Designing a helical minibinder against the C-terminal domain of TonB

A binder for this site has to cover greasy side chains on a set of strands while accommodating the charged residues around them. Covering hydrocarbon is generally favorable, but a charge stripped of its water needs a partner in return. The target is the C-terminal domain of TonB from Moheibacter sediminis. All structures and binding effects described here are computed, and none has been measured.

Target sequence: MIIYTIRQIQSNSDTQNEKPIIYTAIEKEAVFKGGDSKLNQYISQHLNIPESAHNFSGKVIVNFVVNEDGSVSNIEIKQTIPIELKNEIEKLFKNMPNWTPAKSEGKNVKMRKIFPVLFSGNE

Starting binder sequence: NKKEREMIIKILNLIANIIHSPLTILYEQFIEAEKNGDKKAVAILDKQIDIVKEILDKVRDEIEKLEAMQ

Predicted starting complex, target first:
Amino acid sequence: MIIYTIRQIQSNSDTQNEKPIIYTAIEKEAVFKGGDSKLNQYISQHLNIPESAHNFSGKVIVNFVVNEDGSVSNIEIKQTIPIELKNEIEKLFKNMPNWTPAKSEGKNVKMRKIFPVLFSGNE
Amino acid sequence: NKKEREMIIKILNLIANIIHSPLTILYEQFIEAEKNGDKKAVAILDKQIDIVKEILDKVRDEIEKLEAMQ
Repeated sequence: MIIYTIRQIQSNSDTQNEKPIIYTAIEKEAVFKGGDSKLNQYISQHLNIPESAHNFSGKVIVNFVVNEDGSVSNIEIKQTIPIELKNEIEKLFKNMPNWTPAKSEGKNVKMRKIFPVLFSGNE
Repeated sequence: NKKEREMIIKILNLIANIIHSPLTILYEQFIEAEKNGDKKAVAILDKQIDIVKEILDKVRDEIEKLEAMQ
């Protein structure tokens, strides 16, 4: 039996309530429609790369929560990156289409997701 | 053989859950290695992340295909 804890991720808003959640097995993960390849395509098409980050390269690890309604919240980037790029990534994730939510015991549940966004630095 | 497809989907979802936890750990180690300036660890972790993500993506793709047959 695989047991792990889903931590409710504290948002950048005033909503501050970190509770330990006893994790039951996730029956189905939260997914962007069409999987990670479509998520990468969406990001490539809609992310505005600011001039201050034109030459940025690397892997940016985006932490977020997919809610029971499929909306994305609690977006966090722990790495140091150009601030305008960080703001654009957070804006994109906040405004993306609803995900298919995770399911446990036949019910929609919150799920923490971590996703790498890749930057080549040459556009 | 709808019942067989449903069982396979359940097994694949379990596999996806099992893979997700190590992937999360690799991401956190990657972030820490970057913070520490450990370029060798960053390169190793980057490759490990890519391999595990590729496996997970294939499992997720198979779930999607099977669900479309329902």

The binder contacts the target with two helices. On the first, Y27 lies across target strand residues I61, I114 and P116. Around it, binder T24 meets target I114, F30 meets target K59, I31 meets target I61 and Q79, and E34 hydrogen bonds to that same Q79. The second helix supplies mostly charges. Binder D46 and D50 pair with target K59, K53 pairs with target D36 while resting on P116, and R60 and E67 pair with target loop residues E29 and K28, respectively. Like charges also meet, with binder D57 near target D36 and binder R60 near target K113.

Each variant alters the binder and is compared with the parent sequence, meaning the best design up to that point.

The variant T24I/R60H is expected to leave binding about the same. Isoleucine at 24 packs against target I114, as threonine did. Histidine at 60 replaces the salt bridge to target E29 with a hydrogen bond and removes the positive charge near target K113, so a weaker attraction may be balanced by less repulsion. Neither change is kept.

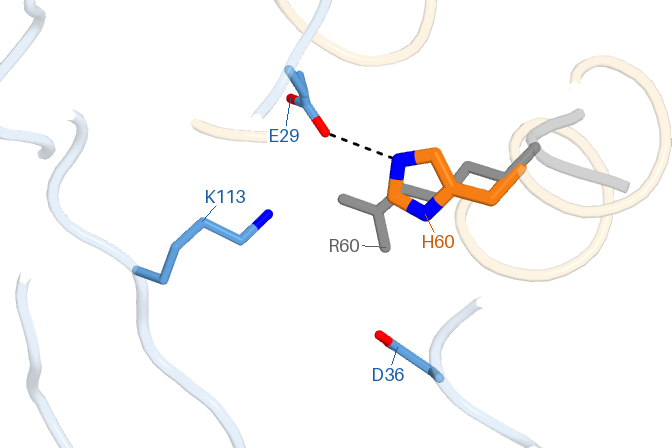
R60H near target E29, D36 and K113, with the old side chain in gray, the new one in orange and target residues in blue. Only one of the repeated predictions is pictured each time, with dashes for its possible hydrogen bonds; the discussion ignores those that don't recur across predictions.

E67Y, toward the end of the second helix, is also expected to make little difference. The glutamate's salt bridge with target K28 gives way to a ring packed against that lysine, and binder K53 picks up target F115. Lysine offers both a charged tip and a hydrocarbon stem, and either seems an acceptable partner here. The parent sequence stays as it is.

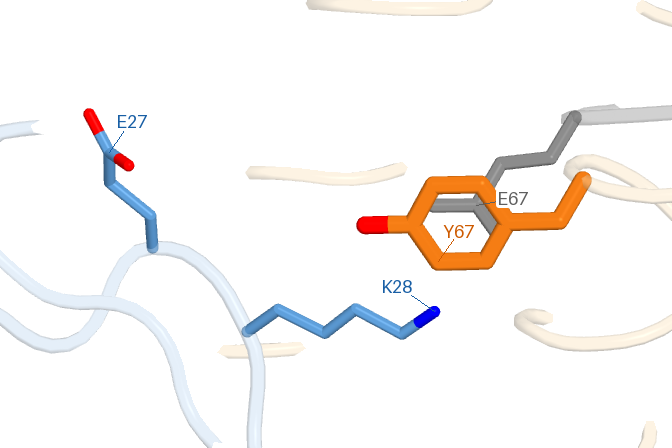
E67Y beside target E27 and K28.

N17L, on the first helix, is expected to help. Asparagine only grazes target I26 and E29, whereas leucine settles against I26, E27 and E29 in that loop. Binder N13 also comes to rest on target K28. Although the loop is rich in charge, its isoleucine and the stems of its glutamates offer nonpolar surface, which leucine probably covers better than a small amide can. This variant becomes the parent sequence.

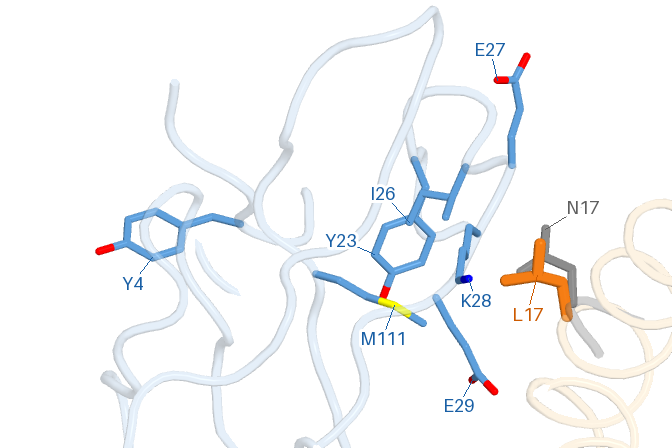
N17L among target I26, E27, K28, E29 and M111.

With S21D/D46S, no real shift in binding is expected. Neither serine nor aspartate at 21 has a lasting contact with the target. On the second helix, serine at 46 holds target K59 by a hydrogen bond in place of a salt bridge, and binder F30 gains contact with target I61. A neutral partner may suffice because binder D50 already offers K59 a negative charge. The pair is set aside.

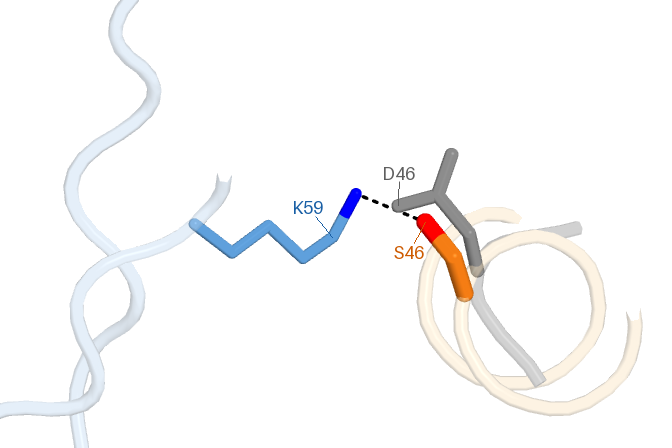
D46S next to target K59.

Y27V/I49E is expected to hurt badly. Valine still touches target I61 and I114 but cannot reach P116 as tyrosine does, and binder K53 loses that proline too. Glutamate at 49, on the second helix, makes a salt bridge with target K59, which isoleucine only brushed. Uncovering the hydrophobic patch is a plausible cause, with the new ion pair unable to compensate, but the two changes cannot be judged separately. Both are discarded.

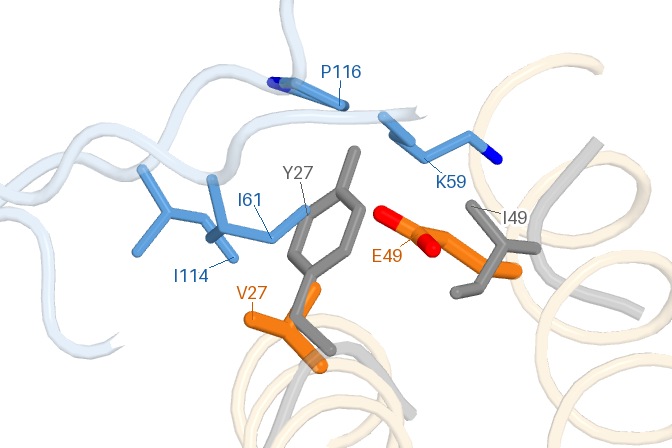
Y27V/I49E with target K59, I61, I114 and P116.

The combination S21D/L56H is expected to help. Leucine at 56, on the second helix, has no persistent partner, while histidine hydrogen bonds to target E29. Aspartate at 21 only skims target I2 and Y4. Elsewhere, binder L14, F30 and R60 gain packing on target M1, I61 and V31, respectively, and R60 gives up both a pairing with target D36 and its closeness to K113. Since S21D brought no gain in its earlier pairing, the histidine is the likelier contributor, though it is not tested alone. Both changes enter the parent sequence.

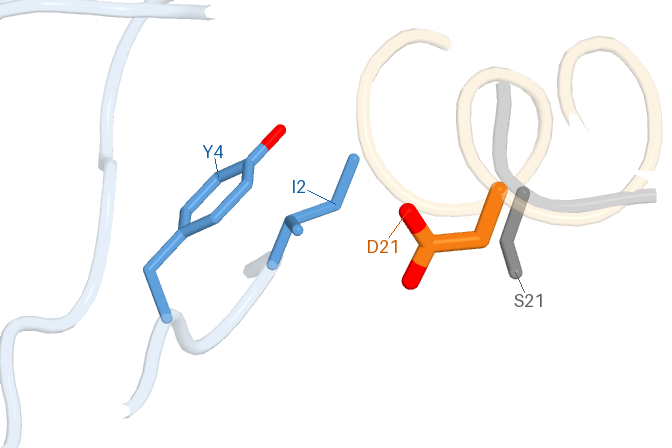
S21D near target I2 and Y4.

N1S/T24A is expected to help as well, and both changes are carried forward. Position 1, in the loop at the binder's start, stays clear of the target with either residue. Alanine at 24 retains only a light touch on target I114, where threonine packed, and binder L14 leaves target M1. These contacts do not explain the gain. Alanine favors a helix more than threonine does, which might matter, but the serine could also contribute.

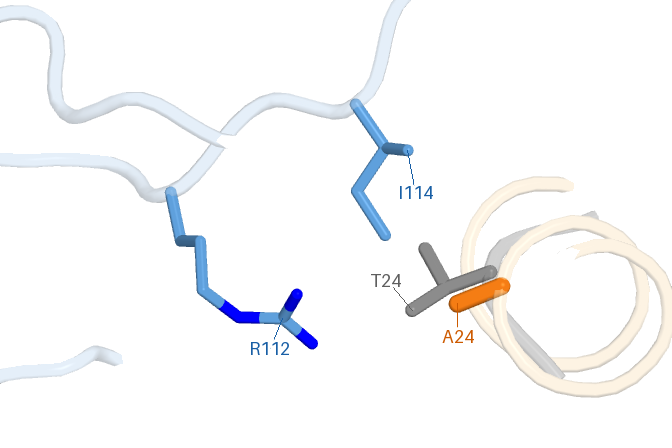
T24A facing target R112 and I114.

For L17M, the expected effect is essentially neutral. Methionine keeps target I26 and E29 and trades E27 for M111, while binder K53 loses target F115. A flexible nonpolar chain apparently covers this loop about as well as a branched one. Leucine remains in the parent sequence.

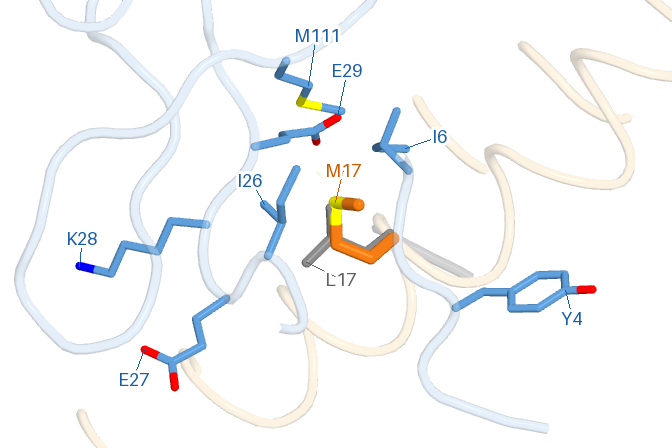
L17M among target I26, E27, E29 and M111.

E34Q/I49R is expected to hurt a great deal and is dropped. Glutamine preserves the hydrogen bond from position 34 to target Q79. Arginine at 49 packs against target K59, bringing positive charges together, while binder F30 loses K59 and binder K53 loses target F115 and P116. Repulsion and crowding around the lysine could account for this, although the lost charge at 34 may share the blame. Both charges tried at 49 have now appeared in poor variants, each alongside another change.

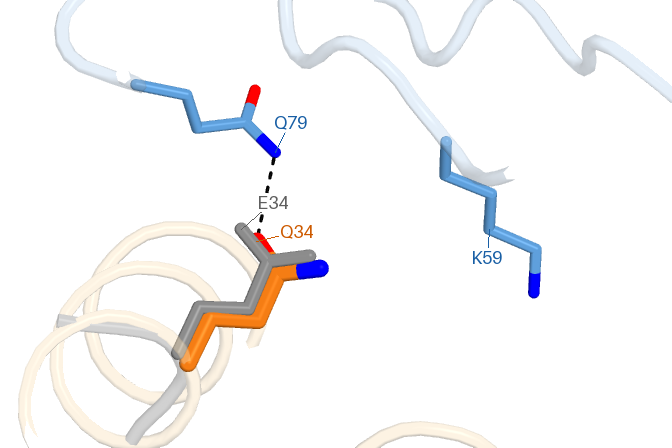
E34Q with target Q79 and K59.

A16K/F30I, both on the first helix, is expected to hurt severely. In the parent sequence, A16 lies just within reach of target E29 and F30 rests on target K59. The variant cannot be placed reliably on the target, so there are no new contacts to interpret. A long lysine might not fit where alanine does, or isoleucine might fail to cover what the ring covers. Neither is retained.

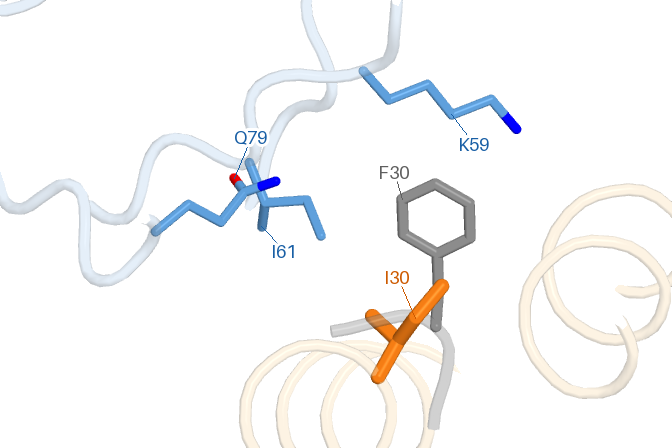
F30I shown with target K59, I61 and Q79.

Y27W/R60E is likewise expected to hurt greatly, and the parent sequence stands. Y27 normally spans target I61, I114 and P116, while R60 pairs with target E29 and packs on V31. Again the modelling finds no trustworthy arrangement of the complex. A glutamate facing E29 would turn attraction into repulsion, and tryptophan may be too large for the tyrosine's place, but either explanation is conjecture.

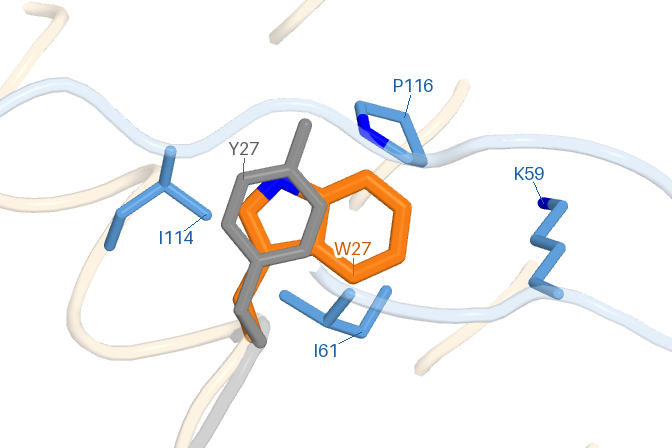
Y27W shown with target K59, I61, I114 and P116.

F30W is expected neither to help nor to hurt appreciably, so phenylalanine stays. The larger ring packs on both target K59 and I61, and binder E28 gains a salt bridge with target K78. In exchange, binder D50 loses its salt bridge to K59, and binder K53 loses target F115 and P116. The gains and losses seem to cancel. Evidently the loss of K53's packing is not enough by itself to explain the large setbacks in other variants.

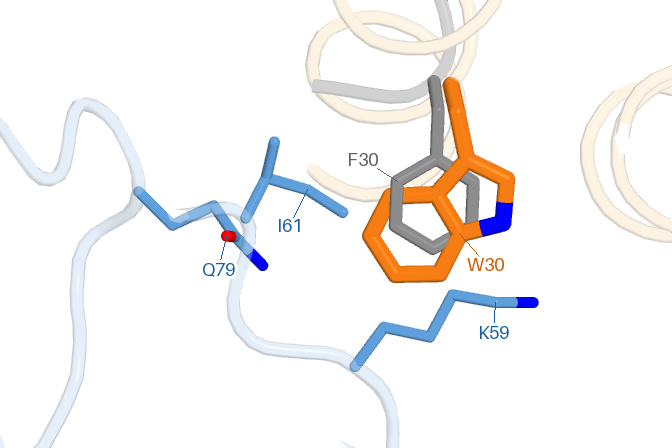
F30W beside target K59, I61 and Q79.

The expected result of I18D, on the first helix, is little change. Isoleucine has no regular contact with the target, and aspartate comes to lie against target I2. A carboxylate has little to gain from a hydrocarbon neighbor, which may be why the added contact brings no benefit. It is not adopted.

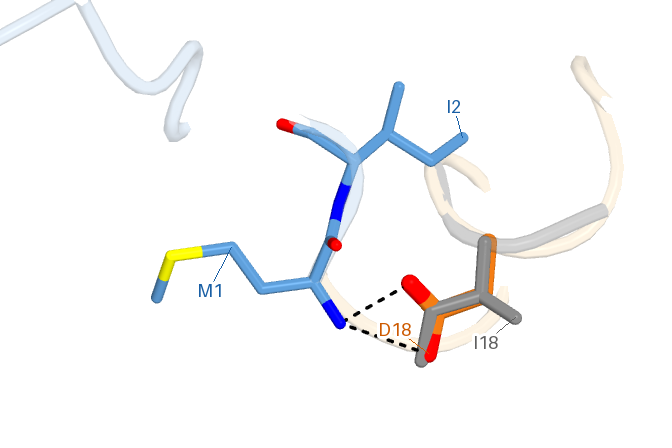
I18D near target M1 and I2.

N13F is expected to hurt substantially. Asparagine sits at the fringe of target E27 and K28, whereas phenylalanine packs on I26, E27 and K28. Binder L17, a helical turn away, then loses its hold on target I26, E27 and E29. New contacts from binder I49 to target K59 and from binder R60 to target D36 do not make up for it. The ring appears to displace the leucine from a surface it already covers well, so asparagine is kept.

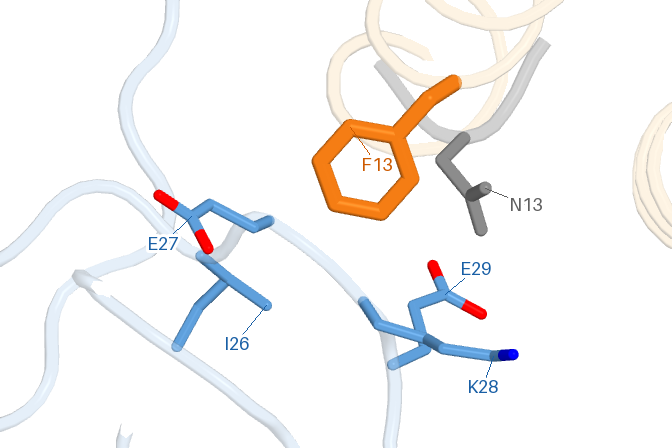
N13F against target I26, E27, K28 and E29.

Y27W/H56Y is expected to hurt considerably and is left behind. Tryptophan keeps target I61, I114 and P116 and adds K59, while tyrosine at 56 maintains the hydrogen bond to target E29 and also packs on it. Binder E28 pairs with target K78, but binder F30 loses K59 and binder K53 loses target F115 and P116. The extra bulk may unseat neighboring side chains. Tryptophan at 27 is common to this variant and an earlier poor one, which makes it suspect without isolating its effect.

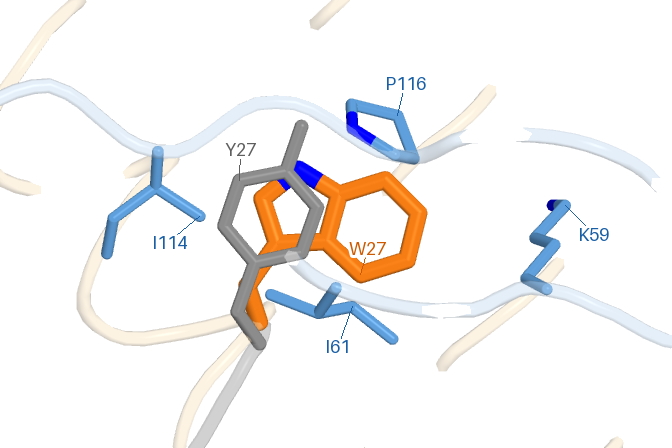
Y27W among target K59, I61, I114 and P116.

A24G/E64D is expected to leave matters much as they are. Glycine, like alanine, only skirts target I114. On the second helix, the shorter aspartate at 64 loses a marginal touch on target G34 and G35. Binder I49 gains target K59 as binder K53 loses target F115. Neither changed position seems to supply much direct contact, and the parent sequence is unchanged.

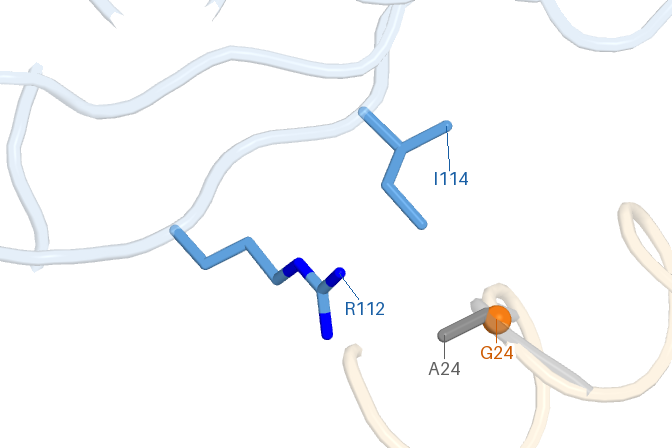
A24G facing target R112 and I114.

I18E/D46S is expected to help and becomes the parent sequence. Glutamate at 18 has no stable target partner, just as isoleucine had none. Serine at 46 again turns the salt bridge with target K59 into a hydrogen bond, while binder I49 packs on K59 and binder K53 loses target F115. The contacts offer no clear reason for the gain. Replacing an apparently exposed hydrophobic residue with a helix-friendly polar one could be useful, but D46S, neutral in its earlier pairing, may also act differently in this background.

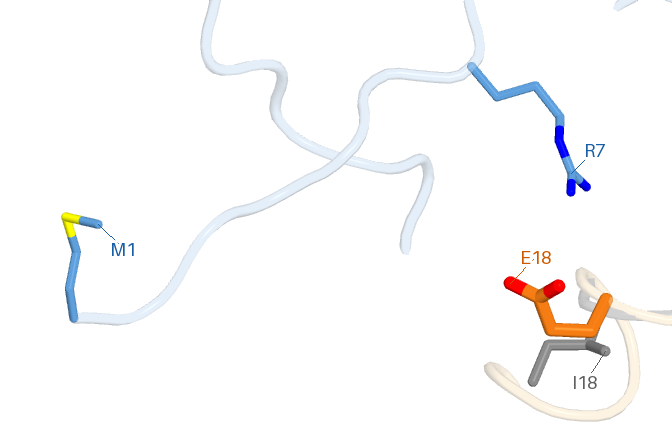
I18E with target M1 and R7.

L17R is expected to hurt, so leucine is retained. Arginine hydrogen bonds to the backbone of target I26 and still packs on that residue, but it gives up E27 and E29, and binder R60 loses target V31. Despite the nearby glutamates, it forms no salt bridge. Together with the results for asparagine and methionine, this suggests that position 17 is best used for nonpolar coverage of the loop.

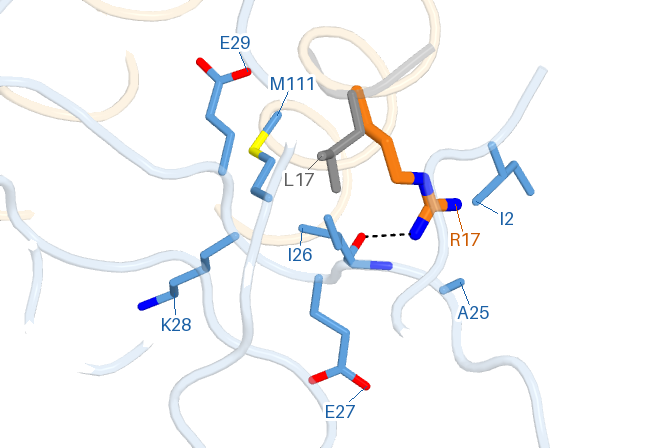
L17R among target I26, E27, K28, E29 and M111.

The best design overall carries N1S/N17L/I18E/S21D/T24A/D46S/L56H. It is predicted to bind far better than the starting sequence, and its interface is modelled with confidence. In that model, binder D21 forms a salt bridge with target R7, and binder H20 hydrogen bonds to target E29 while packing on M111. Binder D57 still sits near the like charge of target D36.

Final binder sequence: SKKEREMIIKILNLIALEIHDPLAILYEQFIEAEKNGDKKAVAILSKQIDIVKEIHDKVRDEIEKLEAMQ

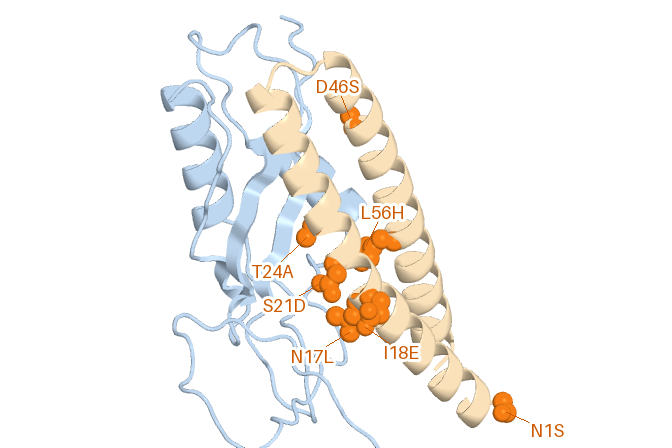
The whole final complex, with the target in pale blue, the binder in pale orange and side chains that differ from the start as orange spheres.

For this target, the predictions favor hydrophobic coverage of both the strands and the neighboring loop. On the strands, that means tyrosine at binder position 27 across target I61, I114 and P116, supported by an aromatic ring at 30 and isoleucine at 31. On the loop around target I26, it means leucine or methionine at 17, the position with the clearest evidence from single changes. Small residues suffice at 24, and glutamate is acceptable at 18.

The favored polar arrangement surrounds target E29 with hydrogen-bonding or positive partners at binder positions 20, 56 and 60. Target K59 takes binder S46 and D50, with uncharged I49 alongside, while binder E34 and K53 serve target Q79 and D36. The predictions argue directly against phenylalanine at 13 and arginine at 17. On the weaker evidence of paired changes, they also discourage shrinking or enlarging Y27, placing a charge at 49, reversing the charge at 60, and combining lysine at 16 with isoleucine at 30. Above all, they disfavor a new contact that pushes a well-seated neighbor off the target.